Mutations in a three-helix minibinder against a cyclic nucleotide-binding domain protein

The target is the cyclic nucleotide-binding domain protein from Mariprofundus, a member of a family that typically senses small cyclic nucleotides. The site considered here poses a mixed chemical problem. Greasy and aromatic side chains on its helices and strands offer a broad nonpolar surface, but arginines, glutamates and hydrogen-bonding loop residues interrupt it and surround it. A binder has to cover the first kind of surface without stranding the second. The binder is a 66-residue minibinder of three helices joined by short loops. Every structure and every verdict on binding below is a computed prediction, not a laboratory result.

Target sequence: MNLDQHCAIEACMAVDPLYTRFRGMPVCQELQDDECMMLYSSFDLHHIKAGTLIYKAHSPTDSTMRLILKGTVNVTNPDSGIDTTLAAGEMFGLFSFLDNERLHTASLIALSDVTLLSINRHYFNLITIENPSLGNLLLRFMFRLLTRMSLKMEHEYVSVQQYMAERGV

Starting binder sequence: DDDDDDKFFFEFFKEDLEVVLFFVSSSDDDDIFEAVKLFFDLLLEAARKGSPKVRKFFKKFFAILS

The nonpolar part of the site includes the target's L94, F95, L98, F143, L146, M149 and M153. The polar part includes R102, T105, N136, R140, S150 and E156. The starting binder, which is the first parent, has no settled predicted placement on this surface, so its own contacts cannot be described reliably.

1. The first mutant combines F10L in binder helix 1 with F61L in helix 3. Together they are predicted to leave binding about unchanged, and the parent stays. In the mutant's model, L10 lies against the target's E154 and Y157, and L61 against M153. With no dependable parent pose for comparison, these contacts cannot show whether leucine serves better or worse than phenylalanine.

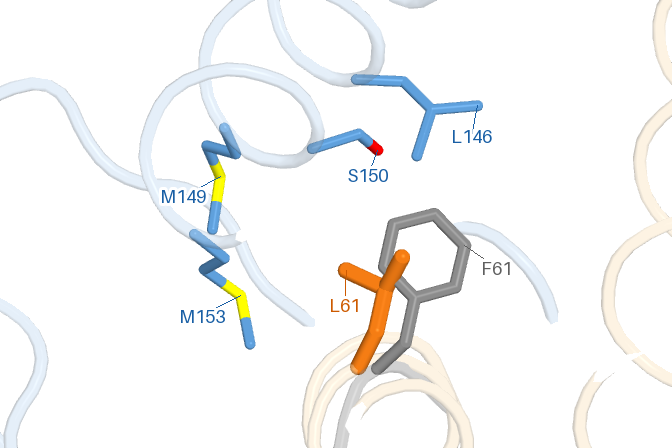
Close-up of F61L, with the old side chain in gray, the new one in orange and the target's L146, M149, S150 and M153 in blue. Throughout, dashed lines are the polar contacts of just the one model drawn; the text counts only contacts that most of the models share.

2. V24L, in helix 1, is paired with S66N, in the loop at the binder's C-terminal end. Predicted binding again holds about level, so neither mutation is kept. No reliable contacts can be assigned to either position before or after the change. The result therefore says little about the chemistry of either side chain.

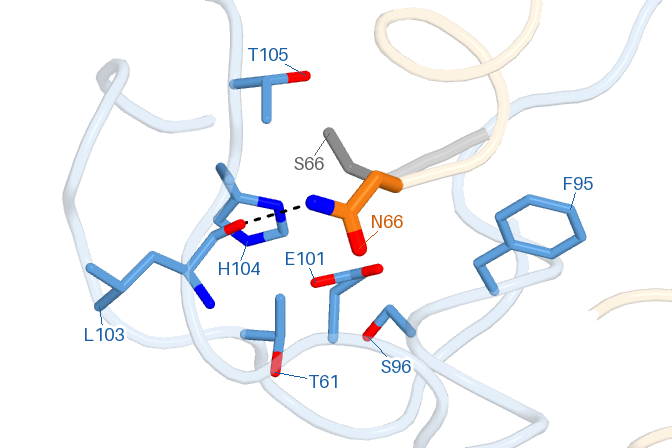
Close-up of S66N, with the target's T61, F95, S96, E101, L103, H104 and T105.

3. The next mutant carries I32F in helix 2 and A63D in helix 3. It is predicted to improve binding, and it becomes the parent. F32 now rests on the target's L139 and F143, while D63 hydrogen-bonds to N77 and T105 and also touches A106. Neither old residue had a dependable contact. A plausible reason is that each new side chain matches its surroundings, aromatic against nonpolar and charged against polar, though the two effects cannot be separated.

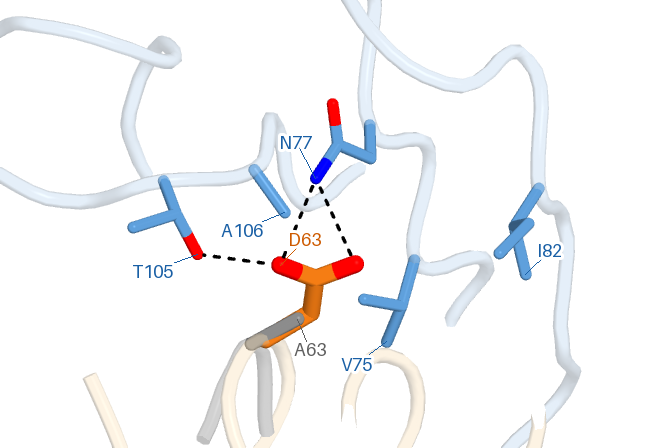
Close-up of A63D, with the target's V75, N77, I82, T105 and A106.

4. D6N in helix 1 joins F40E in helix 2. This pair is predicted to improve binding by a large margin, and both mutations carry forward. D6 made only slight contact with the target's Y157, whereas N6 hydrogen-bonds to Y157 and Q161. F40 lay against F95; E40 keeps that contact and adds a salt bridge with R102. Nearby, binder F39 gains F95, while S66 loses a backbone hydrogen bond to H104. The attraction between E40 and R102 probably helps, but its share of the gain is not isolated.

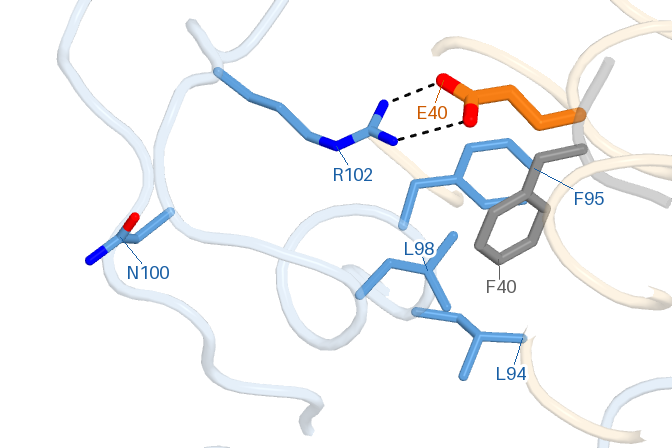
Close-up of F40E, with the target's L94, F95, L98, N100 and R102.

5. Two helix 3 mutations follow, F57M and L65I. They are predicted to impair binding severely, and the parent is retained. M57 keeps the target's M153 and Y157 but loses E156. I65 keeps F95 and the backbone hydrogen bonding with L94 and F95, exchanging M149 for M91 and L146. These local changes look too mild to explain the drop. Helix 2 also loses contacts, F32 with M142, F33 with F97 and V36 with L94, which may contribute.

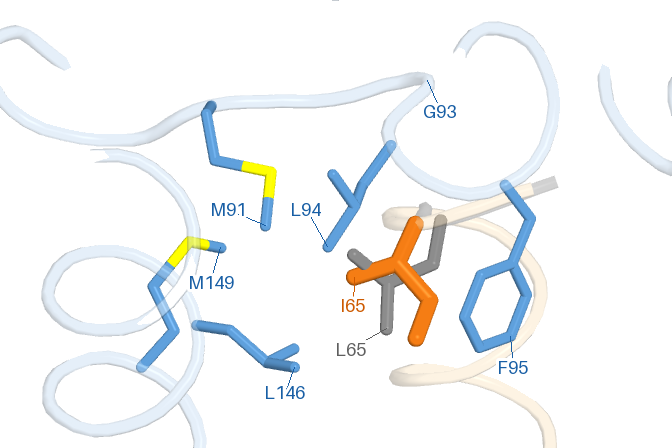
Close-up of L65I, with the target's M91, G93, L94, F95, L146 and M149.

6. K53E, at the start of helix 3, is combined with S66N, now tested on a parent with a defined pose. The mutant is predicted to improve binding and becomes the parent. K53 only grazed the target's V160; E53 rests on Y163 instead. S66 hydrogen-bonded to T105, both side chain and backbone. N66 shifts to R102 and the backbone of L103, and its own backbone bonds to H104. An amide can both donate and accept hydrogen bonds, which may suit this polar loop, although K53E could share the credit.

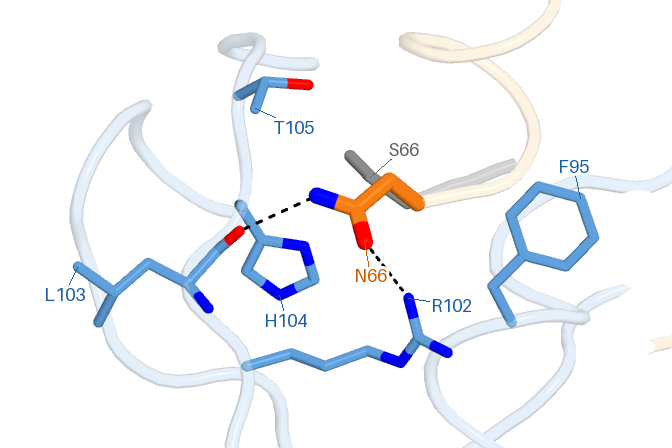
Close-up of S66N, with the target's F95, R102, L103, H104 and T105.

7. Within helix 2, V36F is made alongside F39S. Predicted binding does not move appreciably, and the parent remains. F36 keeps the target's L94, L98, F143 and L146, losing F95 but gaining M142. F39 had lain against F95 and L146, which S39 hardly reaches. The larger ring at 36 may offset the nonpolar surface lost at 39, which would fit the level result.

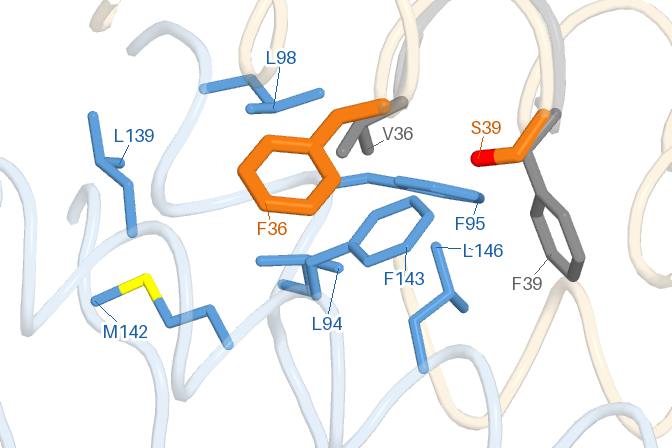
Close-up of V36F and F39S, with the target's L94, F95, L98, L139, M142, F143 and L146.

8. Here F32L in helix 2 accompanies F62Y in helix 3. The pair is predicted to make no real difference, so neither is adopted. L32 holds on to the target's L139 and F143 but gives up M142. Y62 still lies against F95, as F62 did, and its added hydroxyl finds no recorded partner. Both positions keep their main nonpolar contacts, which probably explains why so little changes.

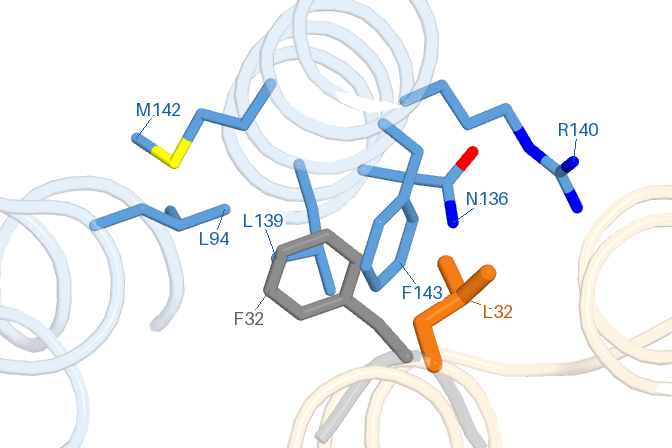
Close-up of F32L, with the target's L94, N136, L139, R140, M142 and F143.

9. F32V in helix 2 is tested with N66L in the terminal loop. Binding is predicted to be impaired by a large margin, and the parent stands. V32 grazes only F143, having lost the target's L139 and M142. L66 lies against T61, F95, R102 and L103, and its backbone still bonds to H104, but the side-chain hydrogen bonds to R102 and L103 are gone. A small side chain at 32 and a nonpolar one at 66 each remove something useful; which costs more is unresolved.

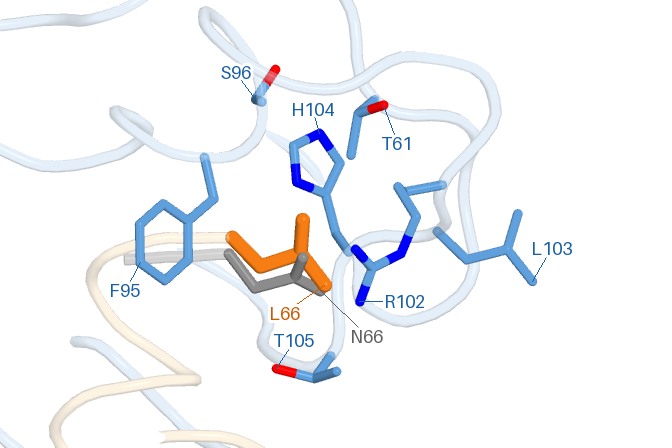
Close-up of N66L, with the target's T61, F95, S96, R102, L103, H104 and T105.

10. Two tyrosines enter together, F33Y in helix 2 and K60Y in helix 3. They are predicted to impair binding greatly, and neither is carried forward. In the parent, F33 covers the target's F97, L98, R121 and L139, while K60 lies along I82 and T84 and forms a salt bridge with E156. The mutant has no settled pose, so no replacement contacts can be read. Tyrosine lacks lysine's positive charge, and the loss of that pairing with E156 may be part of the cost.

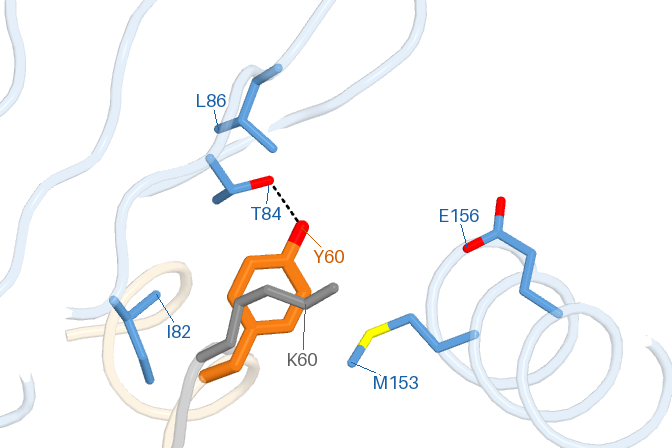
Close-up of K60Y, with the target's I82, T84, L86, M153 and E156.

11. Next come V20M in helix 1 and K60R in helix 3. Predicted binding stays about the same, and the parent is kept. M20 touches the target's F143 just as V20 did. R60 preserves every contact of K60, including I82, T84 and the salt bridge with E156. Arginine and lysine are both long and positively charged, which likely explains why the exchange is tolerated.

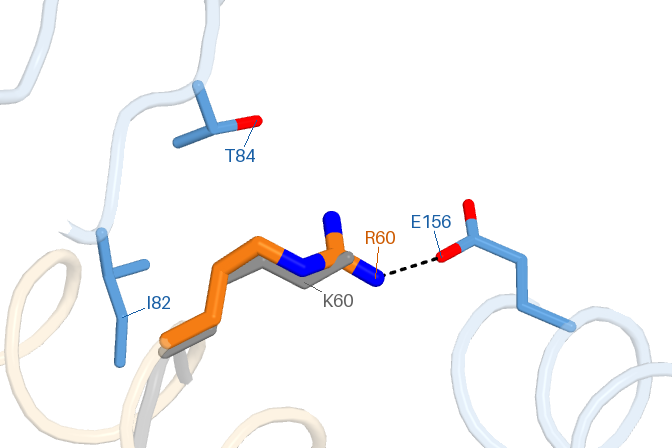
Close-up of K60R, with the target's I82, T84 and E156.

12. A triple mutant brings together V24E in helix 1, F39K in helix 2 and F57V in helix 3. It is predicted to improve binding, and all three mutations pass into the new parent. E24 has only slight contact with the target's R140, whereas V24 also reached N136 and L139. K39 trades F95 for F143, keeps L146 and adds a hydrogen bond to S150. V57 merely skims the M153, E156, Y157 and V160 surface that F57 covered. Lysine's long chain and charged end suit a partly greasy, partly polar spot, but the gain cannot be assigned to K39 alone.

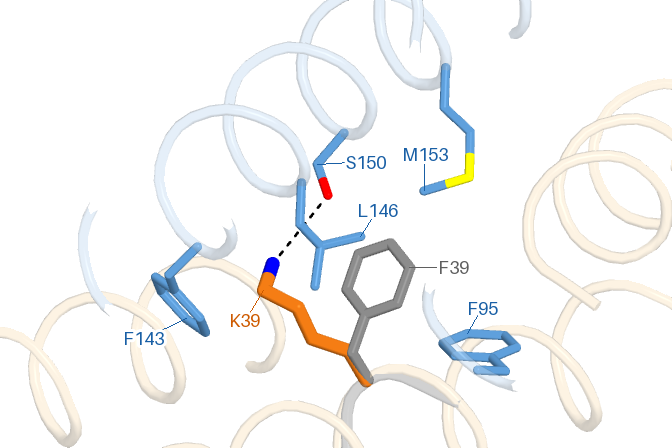
Close-up of F39K, with the target's F95, F143, L146, S150 and M153.

13. F9L in helix 1 is paired with A35V in helix 2. The mutant is predicted to impair binding, and the parent holds. Both new residues keep their old partners, L9 on the target's Y157 and V35 on F143. The direct contacts therefore do not explain the result. Elsewhere, however, binder F13 and F58 both lose Y157, and S51 loses M164, so weaker coverage around Y157 may play a part.

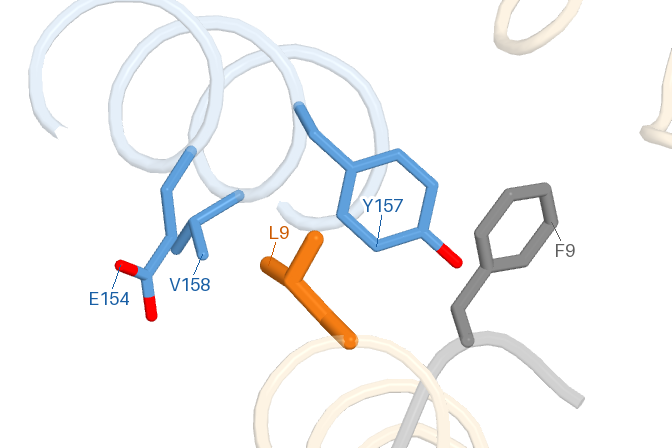
Close-up of F9L, with the target's E154, Y157 and V158.

14. D29N, in helix 2, is made with F61L, in helix 3. Binding is again predicted to be impaired, and neither mutation is kept. D29 hydrogen-bonds to the target's N136 and also touches L139; N29 retains only L139. F61 spans M149, K152, M153 and E156, while L61 reaches M153 alone. The smaller side chain at 61 probably covers less of the surface, but the lost bond at 29 could matter as much.

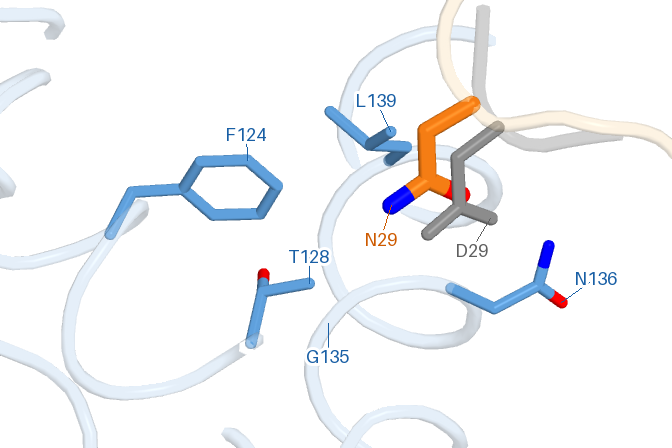
Close-up of D29N, with the target's F124, T128, G135, N136 and L139.

15. F9W in helix 1 is combined with N66E in the terminal loop. This mutant is predicted to impair binding heavily, leaving the parent in place. W9 keeps the target's Y157 and adds M153 and E154. E66 forms a salt bridge with R102 and keeps its backbone bond to H104, but loses the side-chain hydrogen bond to the backbone of L103. The new charge pairing evidently does not rescue the mutant, and the contacts do not fully explain so large a drop.

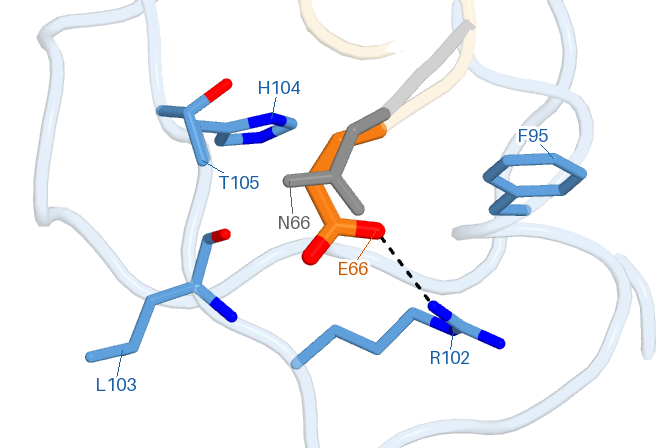
Close-up of N66E, with the target's F95, R102, L103, H104 and T105.

16. D16N in helix 1 accompanies I64V in helix 3. The two are predicted to impair binding, and the parent is unchanged. D16 hydrogen-bonds to the target's S150, which N16 hardly touches. V64 keeps L86, F92, M149 and the backbone pairing with G93, and even gains V75. The lost polar contact at 16 is the more visible deficit, though the mutant does not isolate it.

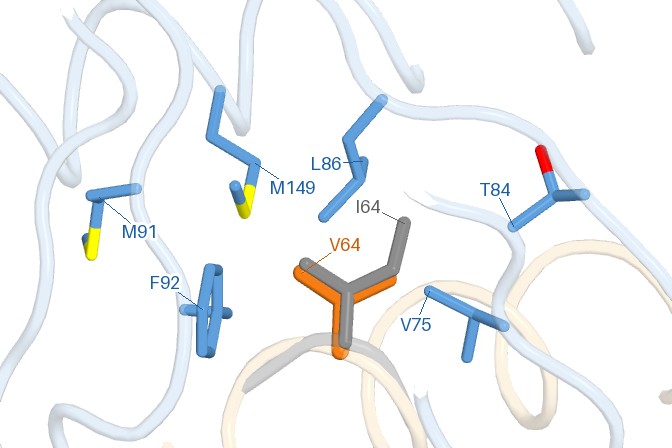
Close-up of I64V, with the target's V75, T84, L86, M91, F92 and M149.

17. The last mutant contains D16N in helix 1 with F58Y and L65M in helix 3. It is predicted to impair binding by a wide margin, and none of its mutations is adopted. N16 loses S150 and only brushes the target's F143. F58 lay against M153 and Y157, but Y58 has no lasting contact with the target. M65 keeps all of L65's partners. The added hydroxyl may suit the nonpolar patch at 58 poorly, yet the three effects remain entangled.

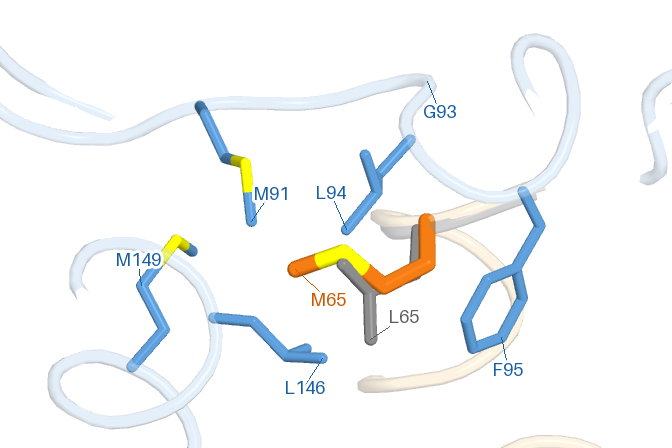
Close-up of L65M, with the target's M91, G93, L94, F95, L146 and M149.

The overall best design is thus the parent established by mutant 12. It differs from the starting binder by D6N, V24E, I32F, F39K, F40E, K53E, F57V, A63D and S66N. Its predicted binding is far better than the start's, and its modelled pose is well defined.

Final binder sequence: DDDDDNKFFFEFFKEDLEVVLFFESSSDDDDFFEAVKLKEDLLLEAARKGSPEVRKVFKKFFDILN

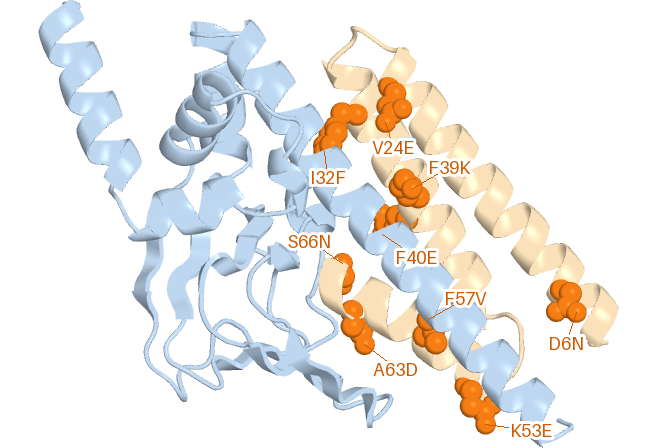
The whole final complex, with the target in pale blue, the binder in pale orange and the side chains that differ from the start as orange spheres.

What this target wants, as far as the predictions show, is a nonpolar core with well-matched polar contacts around it. In binder helix 2, F32, F33 and V36 cover the target's L94, L98, L139 and F143. Position 32 appears to accept leucine as well as phenylalanine, while valine appears only in a much weaker mutant. In helix 3, F58, F61, I64 and L65 carry the nonpolar contact with F95, M149, M153 and Y157. The predictions favor keeping these residues, although every setback there involved more than one mutation.

The polar positions call for specific partners. A negative charge at 40 faces the target's R102, and a positive charge at 60 faces E156; lysine and arginine both appear to serve at 60. Aspartates at 16, 29 and 63 pair with S150, N136 and the N77 and T105 pair, and the mutants that replace D16 or D29 with asparagine are all predicted to be weaker. Lysine at 39 joins nonpolar contact to a hydrogen bond with S150. At 66, asparagine is favored beside R102, L103 and H104, while leucine and glutamate both occur in much weaker mutants.

The predictions therefore advise against removing the charge at 60, shrinking the side chain at 32 to valine, or giving up the amide at 66. They also show that retained contacts are no guarantee: changes at 9 and 65 keep most of their local partners, yet every such mutant is predicted to be weaker. Because mutations were always made together, single changes at these positions would be the clearest next test.